The target is a DNA-directed RNA polymerase specialized sigma24 family protein from Acidobacteriota, possibly just one domain of it.

Target sequence: MDEGNVSDLVRYTKALVAIQIQAMSKNEDPVKPEILMARAGLPAKEIAELLGKSPDAVKKTIQRAGKKEA

Starting binder sequence: SPPLPGETDEEYLARSKRRLKTAKELKREVKILIKAFKALIDYAKEKIANAKPEFKINLIINQTALRAFENALRDLERAIKELKREIKELS

A model of the two together, with the target as the first chain:
């Protein structure tokens, strides 16, 4: 196992995930990335890491979606 | 990995502990990315099901990334196991 190679792969892949998320926003997609990831079981802290946002901002987005559905 | 030429047992133990810490951090990050790719795959499937066939390429890309990271996770789990064993033997 070469930890350096895996570390590089993780860094580049986070950027690729961010690019896909930006494309969702540019397409004015009604499903927000935060909601998509919350449905997949990611806690707000992990979602925040992937999106480059604060955990509080992510929590508020998820809370708003839950209130609309209730 | 084996000791480096001229490396003392103390130096090898310290390096092994640093490698273990790094491997555990990478495992956590790889698990997060696996979940993210599963979510993006579900999204692409929903788009394809809703007459957006342009998402077929996006689906393939994310499925390929998922498989690569699942392989990386297995490699990390093996490495962590080996490092723990080496550290225990040197302790």
């Amino acid at each position: 196992m070469d930890e350096g190679n895996v570390s590089d792969l993780v860094r580049y892949t986070k950027a690729l995930v961010a690019i896909q998320i930006q494309a969702m926003s540019k397409n004015e997609d009604p499903v927000k990335p935060e909601i998509l990831m919350a449905r997949a079981g990611l806690p707000a802290k992990e979602i925040a890491e992937l999106l480059g946002k604060s955990p509080d901002a992510v929590k508020k987005t998820i809370q708003r979606a839950g209130k609309k559905e209730a | 990995s084996p000791p480096l030429p001229g490396e003392t047992d103390e130096e090898y133990l310290a390096r092994s502990k640093r490698r273990l810490k790094t491997a555990k951090e990478l495992k956590r990050e790889v698990k997060i990315l696996i979940k993210a790719f599963k979510a993006l795959i579900d999204y692409a499937k929903e788009k394809i099901a809703n007459a957006k066939p342009e998402f077929k390429i996006n689906l393939i890309i994310n499925q390929t990334a998922l498989r690569a990271f699942e392989n990386a996770l297995r490699d990390l789990e093996r490495a962590i196991k080996e490092l723990k064993r080496e550290i225990k033997e040197l302790s």

All structures and outcomes described here come from model predictions rather than from experiments.

## Tyr43Lys

What happens when Tyr43Lys replaces an aromatic ring with a positive charge in the binder's first helix?

Result: The variant underperforms the starting design in silico. Neither can be placed reliably on the target, so contacts offer no explanation. The starting design remains the template.

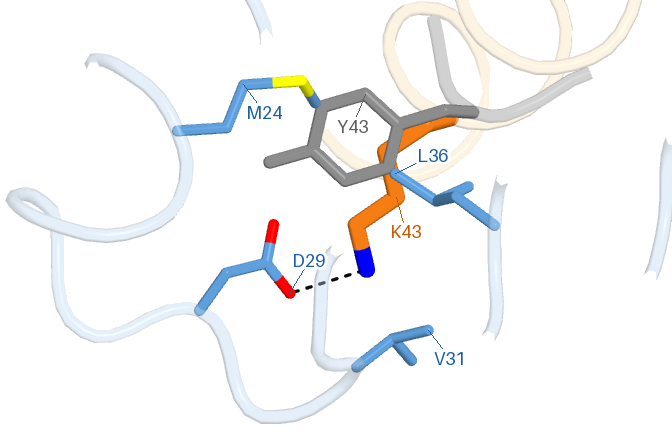
Tyr43Lys with target Met24, Asp29, Val31 and Leu36, showing the old side chain in gray, the new one in orange and target residues in blue. Here and below, any dashes link polar atoms that lie close in one sampled model; some don't hold up in repeat predictions, and the text doesn't count them.

## Leu40His

How does the more polar Leu40His fare in the same helix?

Result: Predicted binding is weaker. The binder's placement is still uncertain, so the loss cannot be traced to an interaction, and Leu40 stays.

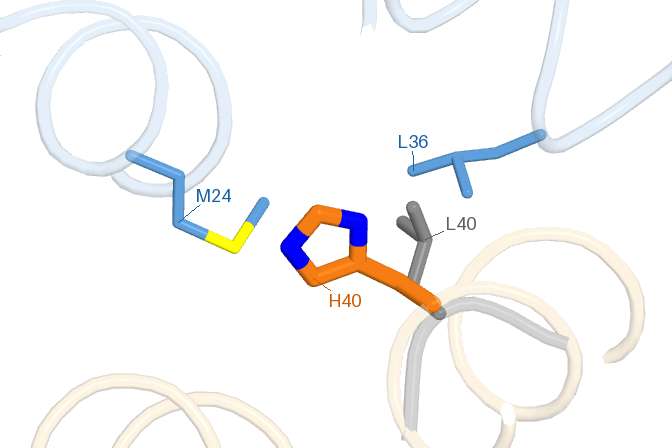
Leu40His with target Met24 and Leu36, the old binder overlaid on the new pose.

## Ala68Ile

What does the larger hydrophobic side chain of Ala68Ile do in the second helix?

Result: The mutation is predicted to improve binding. The binder now has a credible position on the target, with Ile68 just grazing target Leu9. Extra nonpolar surface may help it settle, though so light a touch is only a partial explanation. This variant becomes the template.

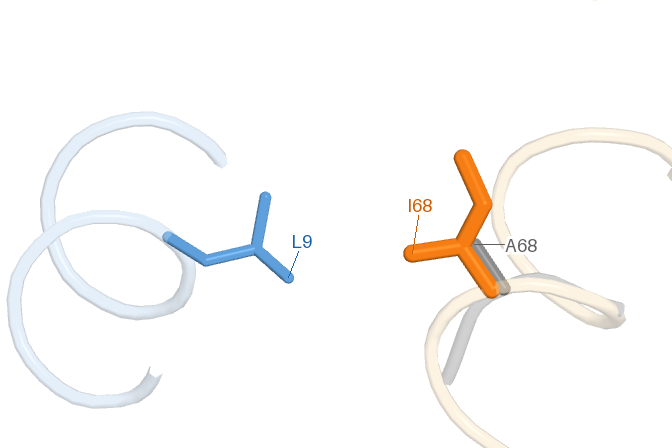
Ala68Ile with target Leu9.

## Phe69Asn

Next door, what follows when Phe69Asn exchanges a ring for a small amide?

Result: Predicted binding is much stronger. Phe69 lies against target Leu9, Val10 and Thr13, whereas Asn69 hydrogen-bonds to Thr13. Binder Ala36 gains contact with target Val17, and binder Phe37 and Ile61 reach target Leu16, while binder Asp75 leaves target Met1. The amide suits threonine's hydroxyl, and removing the ring may let both helices seat more closely. Asn69 joins the template.

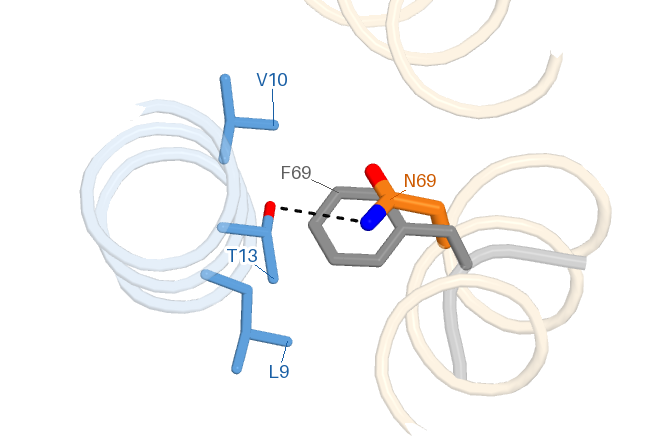
Phe69Asn with target Leu9, Val10 and Thr13.

## Ala36Phe

What is the effect of adding a ring to the first helix with Ala36Phe?

Result: The mutation is expected to reduce affinity sharply. Ala36 nestles among target Val17, Met37 and Leu50, and Phe36 exchanges Leu50 for Leu42. Binder Tyr43 gains target Val31, but binder Arg28 loses its salt bridge to target Glu49 and binder Ile32 leaves target Glu46. The ring probably displaces this stretch of helix. The template keeps alanine.

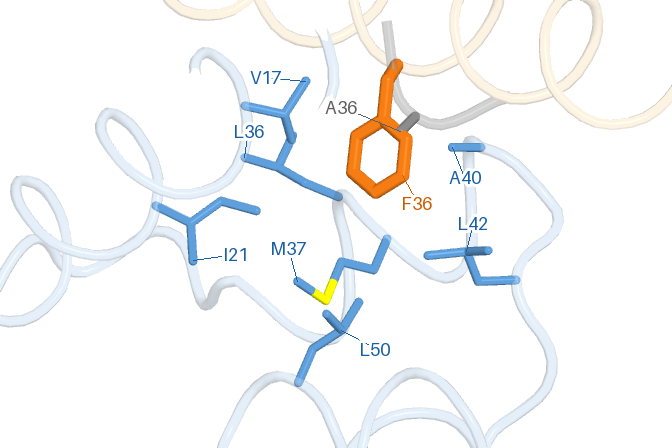
Ala36Phe with target Val17, Met37, Leu42 and Leu50.

## Asn62Ser

How does Asn62Ser, a shorter polar side chain in the second helix, compare?

Result: It underperforms the template by a wide margin in silico. Both residues hydrogen-bond to target Gln20. With serine, however, binder Leu40 and Phe55 meet target Met24, while binder Ala36 loses target Met37 and Leu50, and binder Phe37 loses target Leu16. Keeping the bond with a shorter side chain may pull the binder out of position. Asn62 is retained.

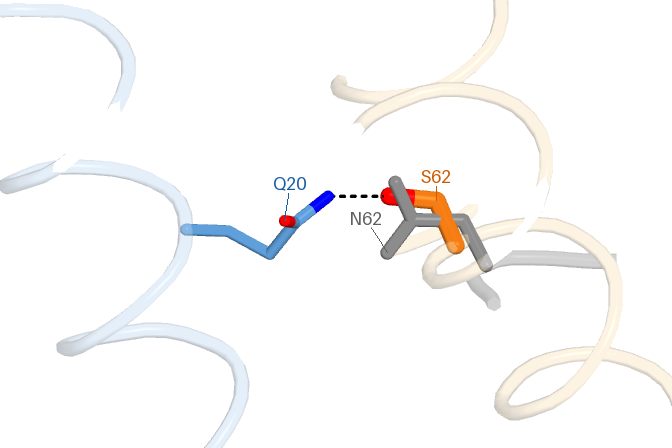
Asn62Ser with target Gln20.

## Glu29Lys

What comes of reversing a charge in the first helix with Glu29Lys?

Result: The mutation is predicted to stabilize the complex. Glu29 forms a salt bridge with target Lys14 but also sits near the like charge of target Glu49. Lys29 has neither interaction and keeps the contact with target Val10, while binder Ala36 slips off target Val17. Relief from repulsion apparently outweighs the lost bridge. The template takes on Lys29.

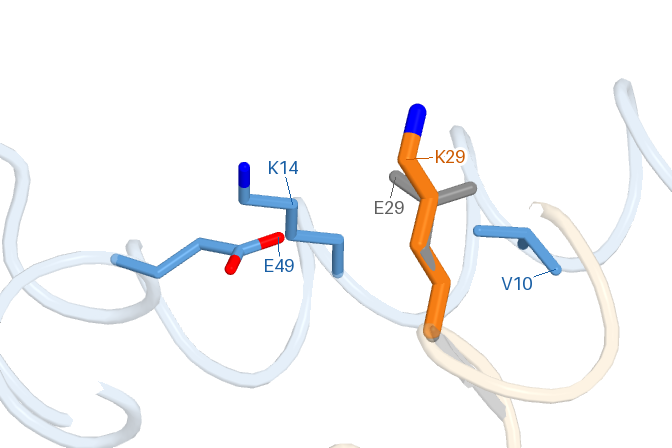
Glu29Lys with target Val10, Lys14 and Glu49.

## Arg19Leu

How does the design respond when Arg19Leu removes a charge earlier in that helix?

Result: Affinity is expected to fall. Arg19 both rests against target Glu3 and forms a salt bridge with it. Leucine still touches Glu3 but cannot pair with its carboxylate, which likely accounts for the drop. Arg19 stays.

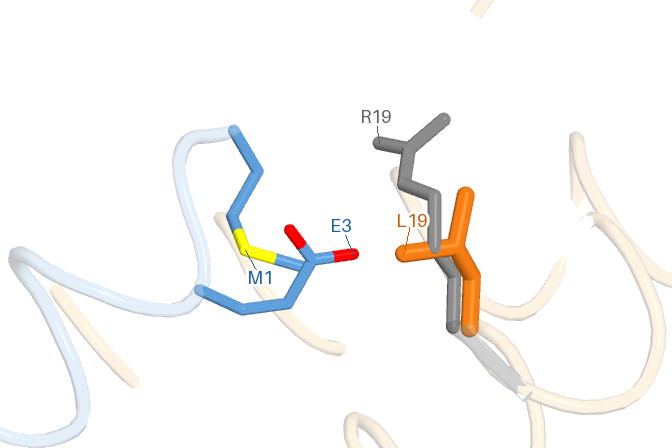
Arg19Leu with target Met1 and Glu3.

## Leu26Met

Does Leu26Met, a swap between hydrophobic residues in the first helix, make a difference?

Result: It is predicted to impair binding. Leu26 covers target Glu3, Val6 and Ser7. Met26 lets go of Ser7, and binder Thr22 loses target Glu3. Branched leucine seems to fit this surface better than flexible methionine, and it remains in the template.

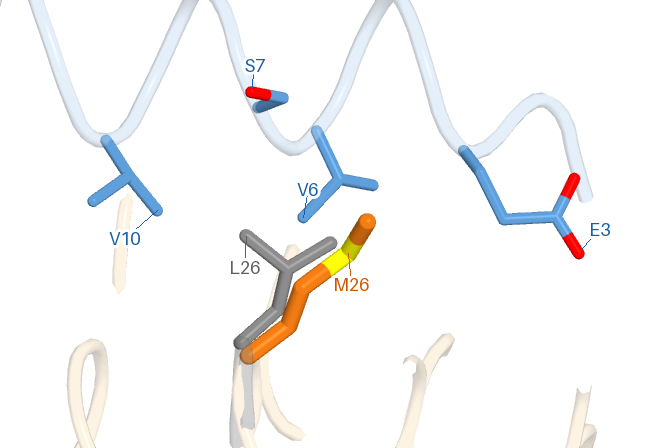
Leu26Met with target Glu3, Val6, Ser7 and Val10.

## Lys35Ile

What happens when Lys35Ile puts a branched hydrocarbon midway along the binder's first long helical stretch?

Result: Predicted binding is far weaker. Lys35 lies along target Leu42 and forms a salt bridge with target Glu46. Ile35 touches target Ala40 and Leu42 but loses the bridge, and binder Ala36 leaves target Leu50. New contacts from binder Ile32 and Ala39 do not compensate. Lysine, which is kept, probably suits this spot by offering both a nonpolar stem and a charged tip.

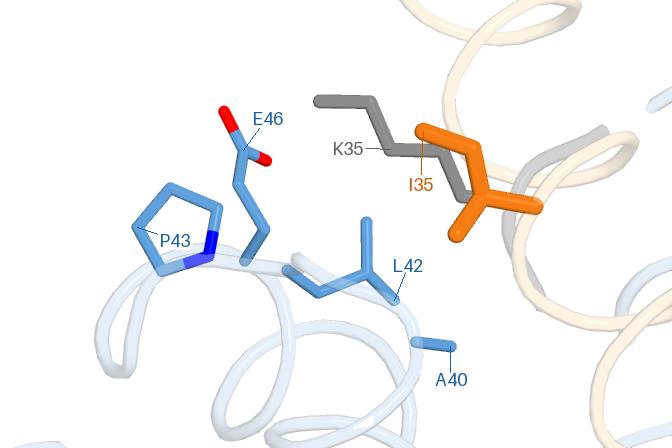
Lys35Ile with target Ala40, Leu42 and Glu46.

## Val30Glu

What does an acidic side chain do when Val30Glu introduces it into the first helix?

Result: Predicted binding is essentially unchanged. Val30 only brushes target Val10, while Glu30 makes fuller contact. Binder Ala36 regains target Val17, and binder Asn69 settles against target Leu9 and Thr13. The added contacts bring no clear benefit, perhaps because a charge beside valine offsets them. The template is left as it is.

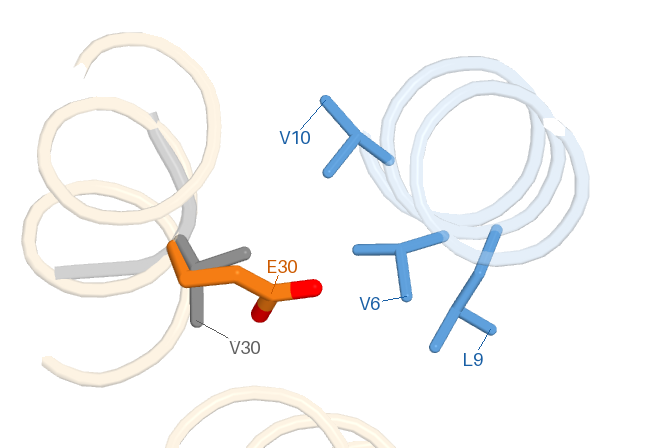
Val30Glu with target Val6, Leu9 and Val10.

## Leu76Phe

How does the aromatic substitution Leu76Phe fare in the second helix?

Result: The variant underperforms in silico. Leu76 touches target Met1 and Val6, but Phe76 keeps only Val6. Despite new binder contacts with target Val10 and Thr13, binder Thr22 and Leu26 lose target Glu3, and Leu26 also loses Val6. The ring may nudge the neighboring helix away from this end of the target. Leu76 is kept.

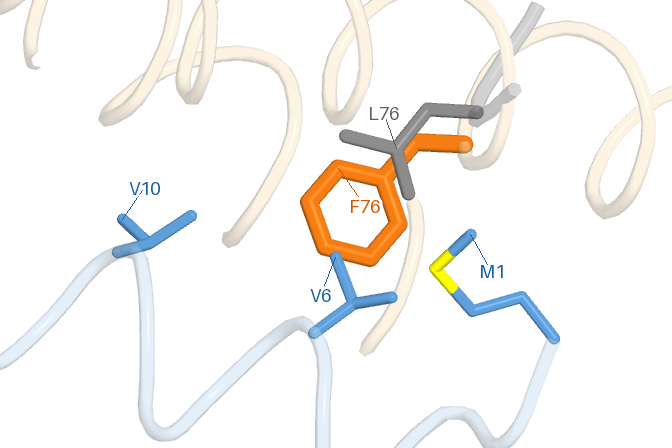
Leu76Phe with target Met1, Val6 and Val10.

## Ala36Ile

What is the outcome at position 36 with Ala36Ile, which adds a branched chain instead of a ring?

Result: The mutation is predicted to destabilize the complex greatly. Ile36 trades alanine's contacts with target Met37 and Leu50 for Val17 and Leu42. The salt bridges from binder Arg28 to target Glu49 and from binder Lys35 to target Glu46 both disappear. As with phenylalanine, extra bulk appears to shift the helix, so Ala36 stays.

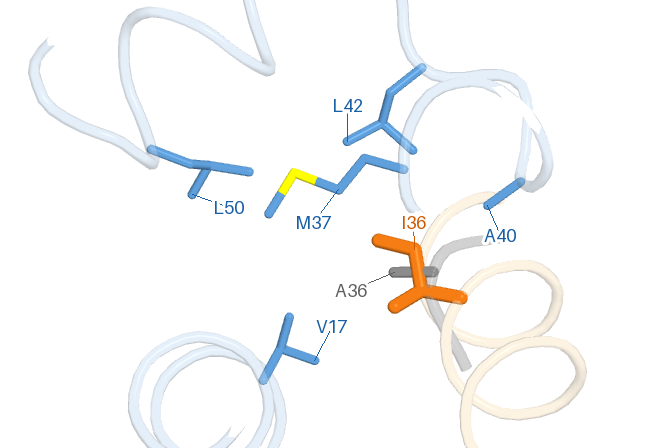
Ala36Ile with target Val17, Met37, Leu42 and Leu50.

## Ala39Arg

One turn further along, what does the long, charged side chain of Ala39Arg bring?

Result: A large reduction in affinity is expected. Ala39 sits just within reach of target Leu36, Met37 and Ala40. With arginine, the binder can no longer be placed reliably. A bulky charge plausibly fits poorly against this nonpolar patch, though no dependable structure confirms that. The template retains Ala39.

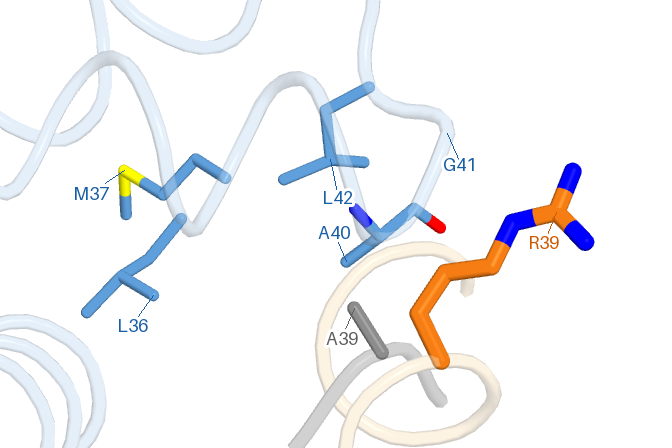
Ala39Arg with target Leu36, Met37, Ala40 and Leu42.

## Ala79Ile

What does Ala79Ile change toward the end of the second helix?

Result: The variant performs about as well as the template in silico. Position 79 moves its contact from target Met1 to Asp2. Binder Ala72 gains target Val6, while binder Thr22 loses target Glu3 and binder Leu76 loses target Met1. These shifts seem to balance out, and the mutation is not adopted.

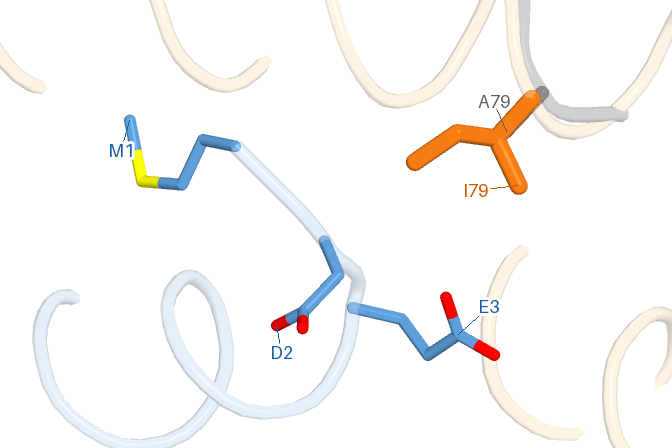
Ala79Ile with target Met1, Asp2 and Glu3.

## Ala72Thr

How does Ala72Thr, which adds a methyl and a hydroxyl in the second helix, compare?

Result: No appreciable change in affinity is expected. Ala72 skims target Val6, whereas Thr72 rests against target Val6 and Leu9. Binder Arg19 also gains a hydrogen bond to the backbone of target Met1. Threonine evidently fits, but the contacts do not explain why it brings no gain. Ala72 remains.

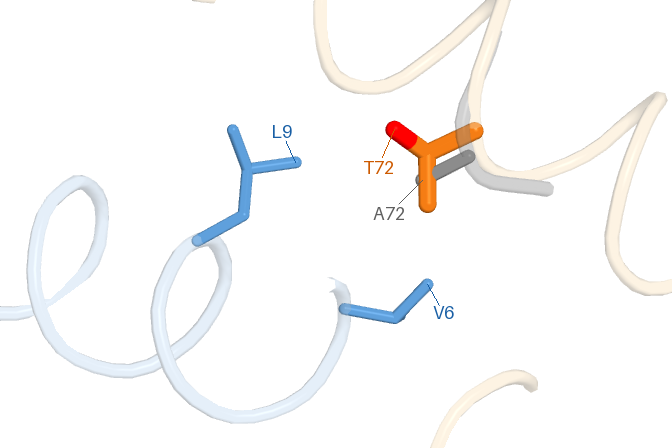
Ala72Thr with target Val6 and Leu9.

## Leu40Ala

What follows when Leu40Ala trims this first-helix side chain to a methyl group?

Result: The mutation is predicted to impair binding severely. Leu40 spans target Val17, Gln20 and Met37, while alanine scarcely reaches Gln20. Binder Ala36 also loses target Met37 and Leu50, and binder Ile61 loses target Leu16. Together with the earlier histidine variant, this suggests a need for both size and nonpolar character. Leu40 is kept.

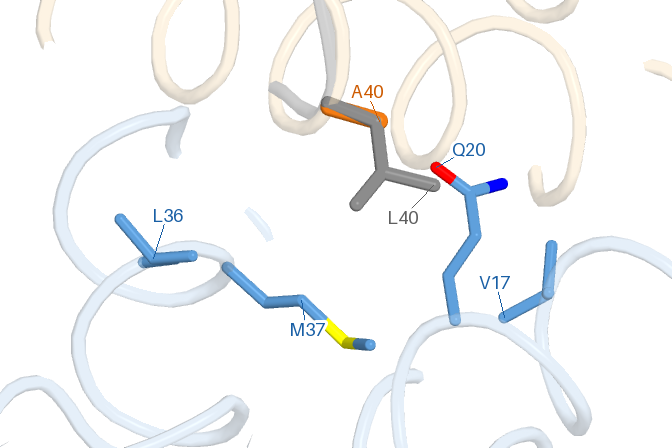
Leu40Ala with target Val17, Gln20, Leu36 and Met37.

## Ala36Trp

How does position 36 respond to the indole ring of Ala36Trp?

Result: Predicted binding is much weaker. Trp36 keeps alanine's contacts with target Met37 and Leu50 and adds Val17, Ile21 and Leu42. Yet binder Lys35 loses its salt bridge to target Glu46, and binder Phe37 leaves target Leu16. Each larger residue tried here seems to gain local contacts at its neighbors' expense. Ala36 stays.

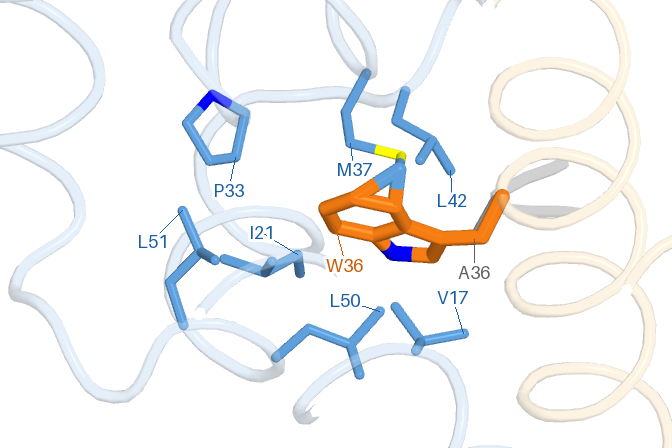
Ala36Trp with target Val17, Ile21, Met37, Leu42 and Leu50.

## What the predictions favor

The best design carries Ala68Ile, Phe69Asn and Glu29Lys. It far outperforms the starting design in silico, and its interface is modelled with confidence.

Final binder sequence: SPPLPGETDEEYLARSKRRLKTAKELKRKVKILIKAFKALIDYAKEKIANAKPEFKINLIINQTALRINENALRDLERAIKELKREIKELS

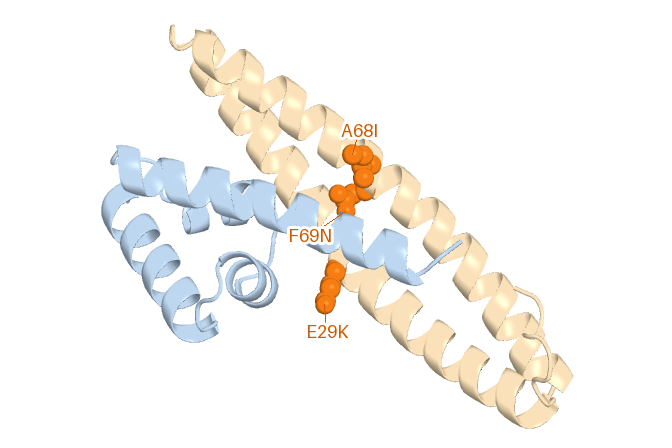
The whole final complex, with the target in pale blue, the binder in pale orange and side chains that differ from the start as orange spheres.

The predictions favor a closely fitted hydrophobic center. Binder Leu40 covers target Val17 and Met37, beside a small Ala36 against target Met37 and Leu50, and a small Ala39. Binder Leu26 and Leu76 suit the area around target Val6, and Ile68 suits target Leu9. Binder Ile32, Leu33, Phe37 and Ile61 extend this surface, though they are not varied here.

Polar target residues call for matched partners: binder Asn62 for target Gln20, and binder Asn69 for target Thr13. Acidic residues favor positive charges, with binder Arg19, Arg28, Lys35 and Lys47 pairing with target Glu3, Glu49, Glu46 and Asp29, respectively. Binder Tyr43 also hydrogen-bonds to target Asp29. Binder positions 30, 72 and 79 tolerate the substitutions tried.

The predictions argue against bulk at binder position 36, arginine at 39, phenylalanine at 69 or 76, shortening 40 or 62, removing the charge at 19 or 35, and placing an acid at 29 near target Glu49. Added contacts are worth little when they disturb the fit of the surrounding helices.